Nanobody substitutions at an anti-sigma factor antagonist interface

Target, an anti-sigma factor antagonist: MTVSGVGVLPFEVREHASGQEVEISGRIDVRSVPDVRLLLHEVIDTGTGDVLLNLADAEIGDATGLGVLVEAFNRARRAGRRLAVVDMTDRTERLLRASRLERALVHRPAGDSASGAPTAATVAPLTA

Starting nanobody binder: EVQLVESGGGLVQPGRSLTLSCAASGFTFGIGGGGWYRQAPGKQRELVAAIFLDETAWADSVKGRFTISRDNAKNSIYLQMNSLRPEDTALYYCARIYSSNFEKGPDYWGQGTQVTVSS

Predicted structure:
Amino acid sequence: MTVSGVGVLPFEVREHASGQEVEISGRIDVRSVPDVRLLLHEVIDTGTGDVLLNLADAEIGDATGLGVLVEAFNRARRAGRRLAVVDMTDRTERLLRASRLERALVHRPAGDSASGAPTAATVAPLTA
Amino acid sequence: EVQLVESGGGLVQPGRSLTLSCAASGFTFGIGGGGWYRQAPGKQRELVAAIFLDETAWADSVKGRFTISRDNAKNSIYLQMNSLRPEDTALYYCARIYSSNFEKGPDYWGQGTQVTVSS
């Protein structure tokens, strides 16, 4: 079997009841970010519903690796989709909390969002 | 629900060409991937060609003769089969590829389309 293309990390994409679940395994850092970005952009730009990010077998290895997740969250939000981390290691959870990103990236299903994207003045949570 | 519908199989003479098509519903080839597998009588099902993200894989026996392609607008993948040989005779299956590790194999299969290469 011959393989053509550039693959640094194992990826999986599965249909989920509310959207797509994307699993990334291995180290997310400056070396793998181009591939992670390609994957996440394809899922966000072409799918529908939520983007559920499974990081159970992943490690965020540097600031560039953290940055690509924030970039993807913002891209999903601009596309009218929710991106949320639905599984992660304790180390990753501590990193997100220490970086003050847990609430943004580890999104629990809110029972209701109001209409559309919130503004700072109307529906956005004002606590941080 | 995932559905995969193959078309384009048939009887052809050696040296001719065929194009197989597979239309998907219930998922998007552009997000995950897709592939073509084949099973000849008395043999195990084997990978022919697959695509996931921007990676492509081929069986060595079809390299240079078969080309996989994807049309995201039609949510379809295609197998262009050139220079067909009697040993390419098989039931060809479209399949959903969910992993960048092509050895894990697919999680959904089409019904298959018969390709017969014979004088």

The site comprises the target's N-terminal strands and loops, Met1 to Glu15, and a helix face running from Asp35 to Thr46. Numbering is sequential along each chain and follows no antibody scheme. All structures and outcomes are model predictions, unverified by measurement. Each design modifies the baseline, the best binder so far, and is compared with it.

1. The CDR1 pair p.Gly30Asp/p.Gly32Phe in the binder is predicted to weaken binding greatly. Gly30 only grazes target Glu42, and Gly32 has no consistent partner. The variant cannot be placed reliably. Repulsion between Asp30 and target Glu42 is plausible, although the two substitutions are not separated.

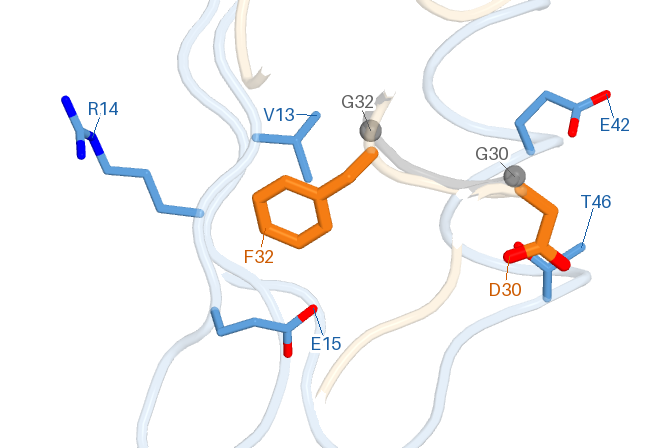
Overlay of p.Gly30Asp/p.Gly32Phe on the baseline pose, with old side chains gray, new ones orange, and target Val13, Glu15, Glu42 and Thr46 blue. Here and below, any dashes link polar atoms that lie close in one sampled model; the text follows the consensus of the predictions, so the two can differ.

2. For p.Ser99Arg/p.Phe102Tyr, the predicted binding verdict is unfavorable. In CDR3, Ser99 lies against target Glu12, and Phe102 against target Met1 and Val3. Added bulk or a hydroxyl beside nonpolar residues may fit poorly, but no dependable pose shows the cause. The starting binder remains the baseline.

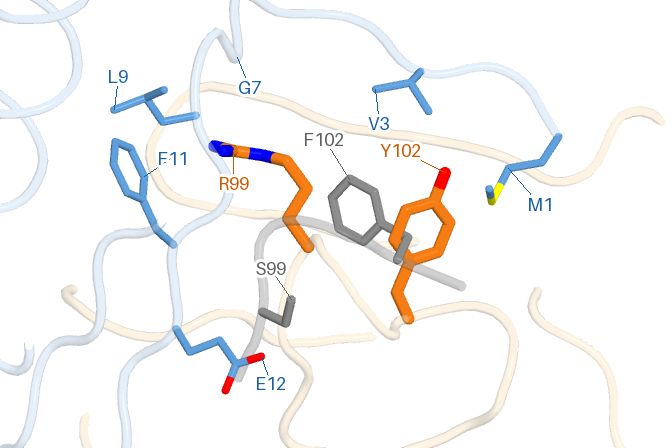
Overlay of p.Ser99Arg/p.Phe102Tyr on the baseline pose, with target Met1, Val3, Phe11 and Glu12.

3. In modelled binding, the p.Glu55His/p.Trp58Tyr variant is improved. In CDR2, Glu55 touches target Gly5 and Val6 and hydrogen-bonds to the Gly7 backbone; His55 instead bonds to target Asp35. Tyr58 gives up Trp58's backbone bond to target Thr2 and most of its packing, and binder Ala57 and Phe102 leave target Met1. Removing a negative charge near target Asp35 may outweigh these losses. Both substitutions enter the baseline.

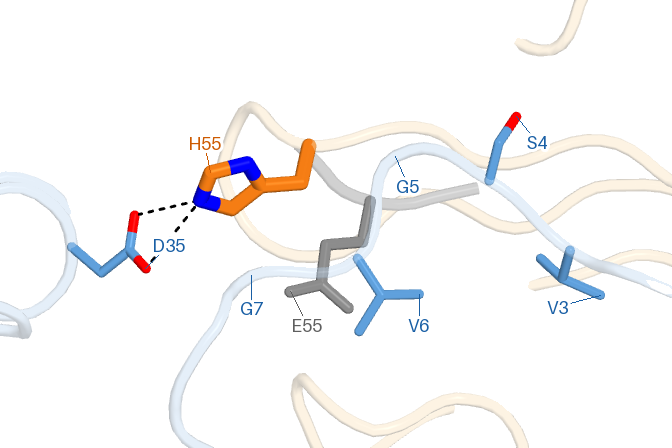
Close-up of p.Glu55His with target Gly5, Val6, Gly7 and Asp35.

4. The CDR2 and CDR3 pair p.Asp54Gly/p.Tyr98Arg is expected to weaken binding. Gly54 removes a like charge near target Asp35 but loses contact with target Leu38. Tyr98 rests on target Glu12 and Arg14 and pairs with the Val13 backbone, whereas Arg98 pairs with target Glu15 and forms a salt bridge to it. Binder Ser100 now bonds to target Val13, suggesting that CDR3 slides along the strand into a poorer alignment. The baseline stands.

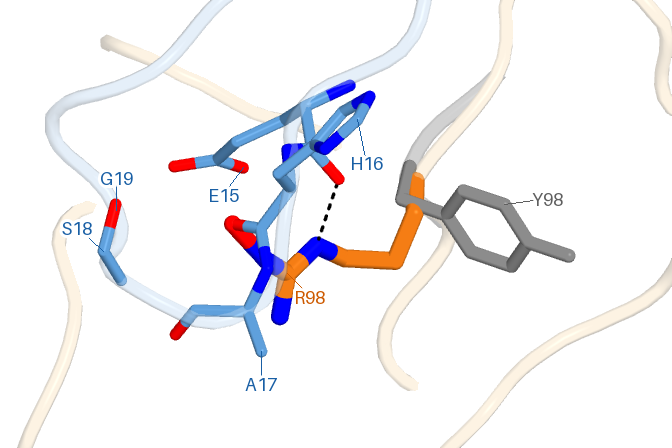
Close-up of p.Tyr98Arg with target Glu15, His16 and Ala17, the old binder laid onto the new pose.

5. For p.Tyr98Arg/p.Phe102Tyr, the computed binding verdict is strongly unfavorable. These CDR3 substitutions alter the ring lying on target Glu12 and Arg14 and the ring touching target Val3. Both appear in earlier unfavorable designs, but without a reliable pose their shares remain unclear. Neither is kept.

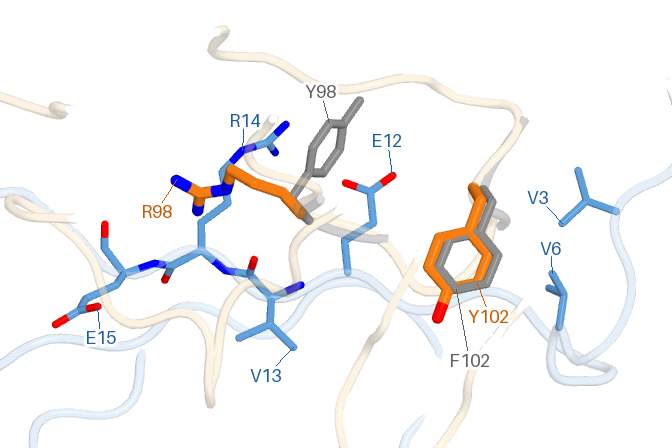
Overlay of p.Tyr98Arg/p.Phe102Tyr on the baseline pose, with target Val3, Glu12, Val13 and Arg14.

6. In predicted binding, the p.His55Arg/p.Tyr98Arg variant is severely impaired. The binder adopts a different pose. Position 55 trades its hydrogen bond to target Asp35 for a place beside the like-charged target Arg14, while Arg98 forms a salt bridge with target Asp87, outside the original site. The new contacts apparently fail to replace the strand pairing, and the baseline is retained.

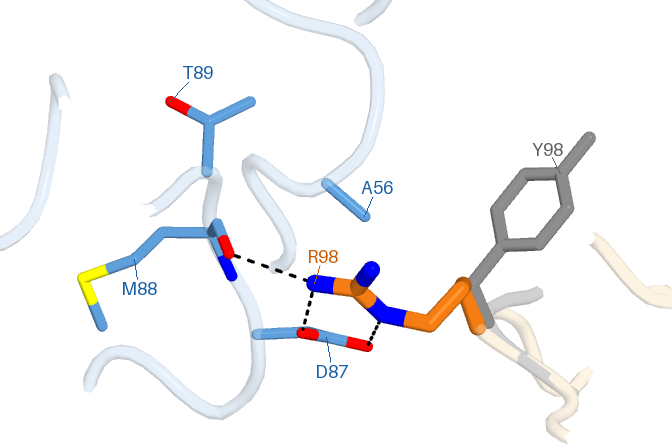
Close-up of p.Tyr98Arg with target Ala56, Asp87 and Met88, the old binder laid onto the new pose.

7. The CDR3 pair p.Tyr98Arg/p.Pro106Ala is predicted to weaken binding sharply. Pro106 makes no lasting target contact, though its rigidity may shape the loop. No trustworthy pose emerges, and the pair is dropped. Every design carrying Arg98 fares worse, suggesting that tyrosine suits the surface beside target Arg14 better than another positive charge, although this substitution is never tested alone.

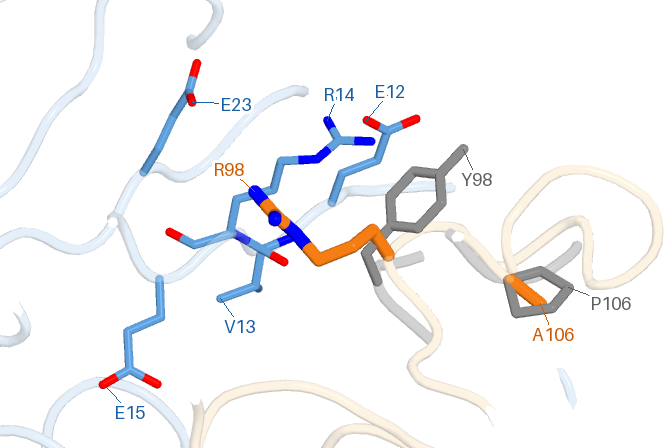
Overlay of p.Tyr98Arg/p.Pro106Ala on the baseline pose, with target Glu12, Val13, Arg14 and Glu15.

8. For p.Ile31Thr/p.Tyr58Phe, the modelled binding verdict is strongly unfavorable. Ile31 in CDR1 nestles among target Val22, Leu39 and Val43; the smaller, polar Thr31 reaches only target Val43 and Thr46. Phe58 regains the backbone bond to target Thr2, but binder Thr28 loses its bonds to target Glu15, and binder Phe52 leaves target Val13. Poorer filling of a hydrophobic patch is a likely contributor. The baseline is unchanged.

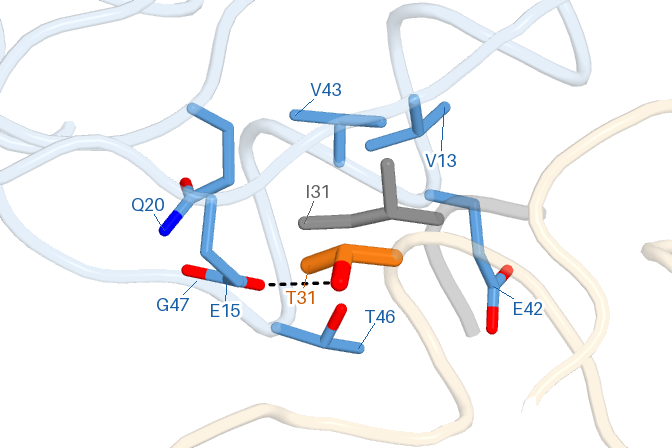
Close-up of p.Ile31Thr with target Val13, Glu42, Val43 and Thr46.

9. In computed binding, the p.Phe52Leu/p.Lys104Glu variant is greatly impaired. Phe52 in CDR2 covers target Phe11 and Val13, and Lys104 in CDR3 forms a salt bridge with target Glu12. The variant has no dependable pose, but charge reversal could turn that attraction into repulsion, and leucine may also alter the packing. Neither substitution is retained.

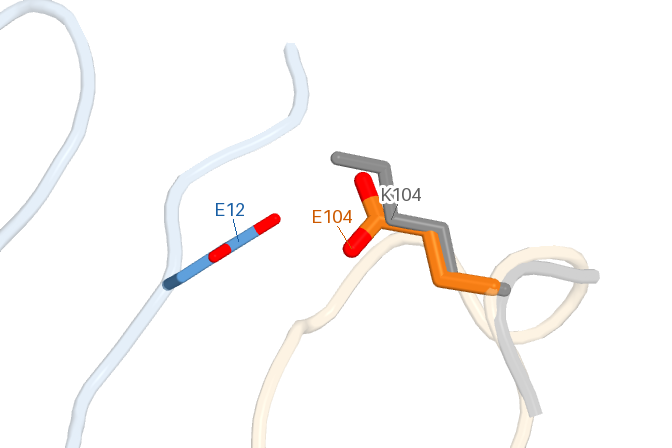
Overlay of p.Lys104Glu on the baseline pose, with target Glu12.

10. The CDR2 and CDR3 set p.Ala57Val/p.Tyr58Trp/p.Arg96Tyr/p.Ser100Met is expected to weaken binding greatly. In the baseline, Ala57 touches target Val3, Tyr58 brushes target Thr2, and Arg96 lies near target Arg14. Ser100 hydrogen-bonds to the target backbone at Leu9 and Phe11, a role that the larger methionine, lacking a hydroxyl, cannot fully take over. With no reliable pose, this is only one possible cause. The set is discarded.

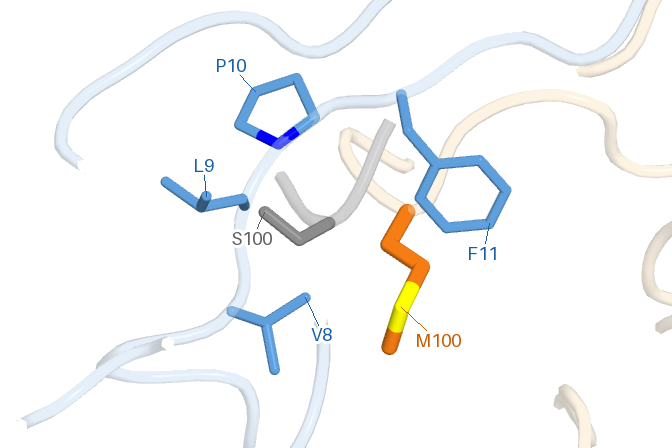
Close-up of p.Ser100Met with target Val8, Leu9, Pro10 and Phe11.

11. For p.Gly32Phe/p.Tyr58Trp, the predicted binding verdict is favorable. Phe32 lies across target Val13, Arg14 and Glu15, where glycine offers no side chain. Trp58 restores the backbone bond to target Thr2 and packing against target Thr2 and Ser4. The pose shifts, bringing binder Leu53 against target Glu42 and parting binder Thr28 from target Glu15. Added aromatic surface probably explains the gain, and both substitutions join the baseline. This also points to Asp30 as the liability in design 1, though the backgrounds differ.

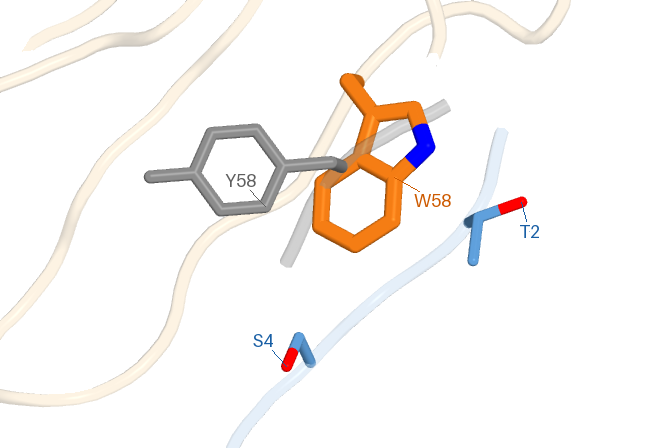
Close-up of p.Tyr58Trp with target Thr2 and Ser4.

12. In modelled binding, the p.Gly30Asp/p.Phe52Leu/p.Ser100Gly/p.Glu103Ala variant is severely impaired. Glu103 only skims target Met1, but the other substitutions put an acid near target Glu42, remove a ring from target Phe11 and Val13, and delete the hydroxyl bonded to the target Phe11 backbone. Any of these could contribute, and the complex is too uncertain to distinguish them. The baseline stands.

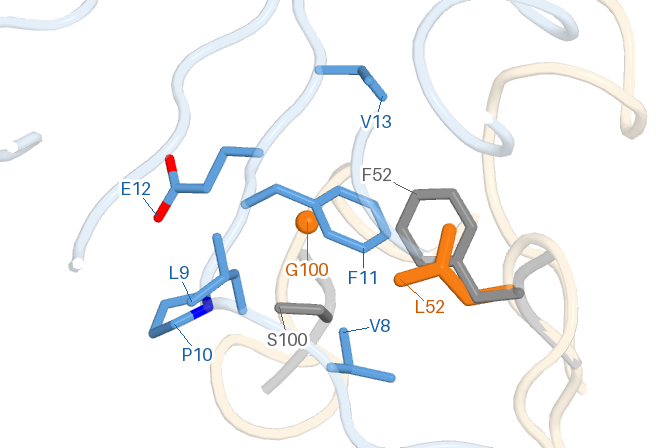
Overlay of p.Phe52Leu/p.Ser100Gly on the baseline pose, with target Leu9, Phe11 and Val13.

13. The CDR1 and CDR2 set p.Gly30Arg/p.Phe52Ile/p.His55Arg/p.Thr56Tyr is predicted to strengthen binding. Arg30 gains a salt bridge with target Glu42 and leans on target Thr46. Whereas His55 by now touches only target Gly7, Arg55 extends along target Gly7, Val8 and Phe11 and bonds to the Gly7 and Leu9 backbone. Binder Asp54 also gains a bond to target Gly7. Ile52 keeps target Phe11 but loses Val13, and Tyr56 preserves backbone pairing with target Ser4. The arginines plausibly supply the gain, though neither is isolated. All four substitutions are carried forward.

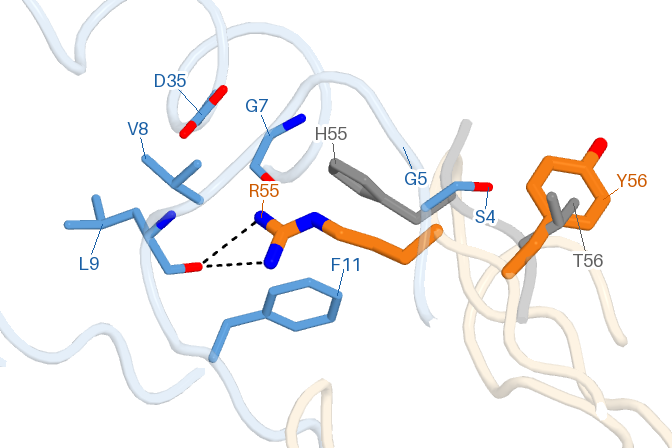
Close-up of p.His55Arg/p.Thr56Tyr with target Ser4, Gly7, Val8, Leu9 and Phe11.

14. For p.Phe32Leu/p.Arg55Tyr, the computed binding verdict is unfavorable. Leu32 retains target Val13 and Glu15 but loses Arg14. Tyr55 bonds to target Asp35 in place of the loop backbone. The bond from binder Asp54 to target Gly7 and the salt bridge from binder Arg96 to target Glu15 also disappear. Reduced packing and a looser hold on the loop may both matter. The baseline is kept.

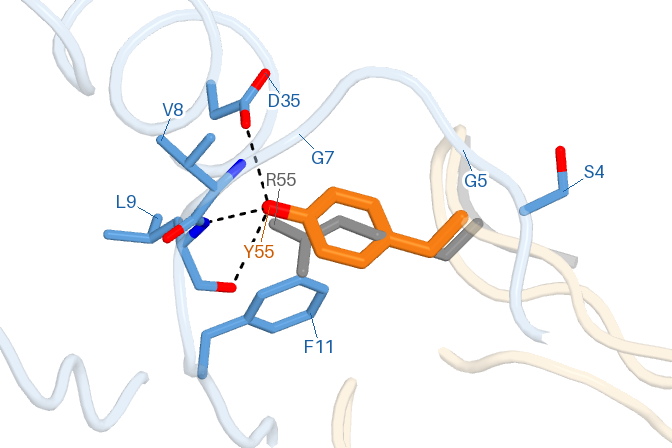
Close-up of p.Arg55Tyr with target Gly7, Leu9, Phe11 and Asp35.

15. In predicted binding, the p.Arg30Asn/p.Trp58Gln variant is essentially unchanged. Asn30 replaces the salt bridge to target Glu42 with a hydrogen bond and still meets target Thr46. Gln58 loses tryptophan's packing but keeps the backbone bond to target Thr2. Both positions therefore seem to tolerate a neutral amide, although offsetting effects are possible. Neither substitution is adopted.

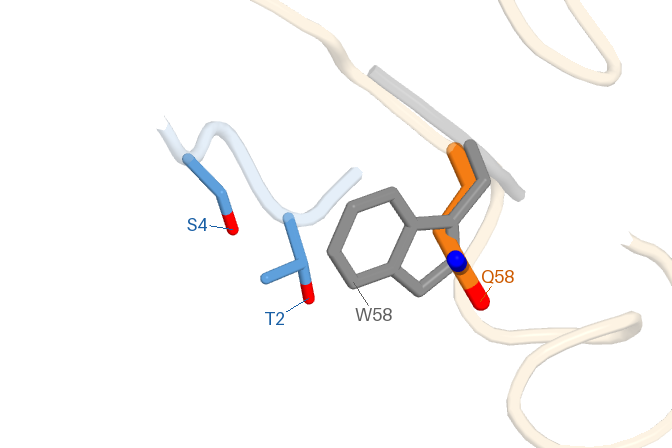
Close-up of p.Trp58Gln with target Thr2 and Ser4.

Design 13 is the best overall, with a confidently modelled interface and far better predicted binding than the start. Its net substitutions are p.Gly30Arg/p.Gly32Phe/p.Phe52Ile/p.Glu55Arg/p.Thr56Tyr.

Final binder: EVQLVESGGGLVQPGRSLTLSCAASGFTFRIFGGGWYRQAPGKQRELVAAIILDRYAWADSVKGRFTISRDNAKNSIYLQMNSLRPEDTALYYCARIYSSNFEKGPDYWGQGTQVTVSS

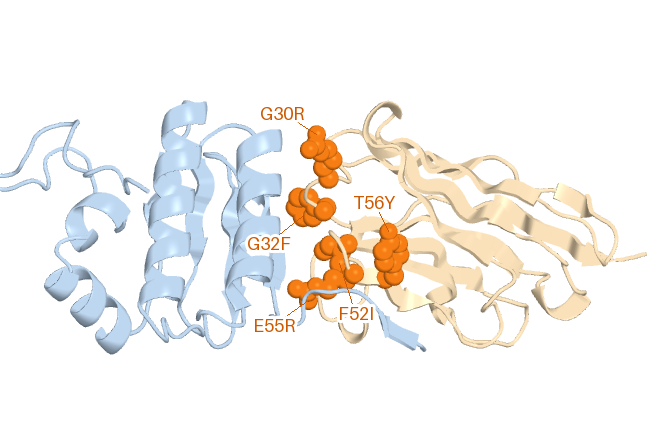
The final complex, with the target pale blue, the binder pale orange, and side chains that differ from the start as orange spheres.

The predictions favor a binder that pairs its backbone with both target strands: Tyr56 and Trp58 with target Ser4 and Thr2, and Tyr98 and Ser100 with target Val13 and Phe11. Around this frame, they favor hydrophobic side chains at binder positions 31, 52 and 53, aromatic rings at 32, 98 and 102, and a small hydroxyl-bearing residue at 100. Binder Arg55 suits the target's loop backbone, while binder Arg30, Arg96 and Lys104 complement target Glu42, Glu15 and Glu12. Positions 30 and 58 also appear to accept amides.

Although only tested in combinations, the choices that accompany weaker predicted binding include acids at binder positions 30 and 104, threonine at 31, leucine at 52, arginine at 98, tyrosine at 102, and loss of Ser100.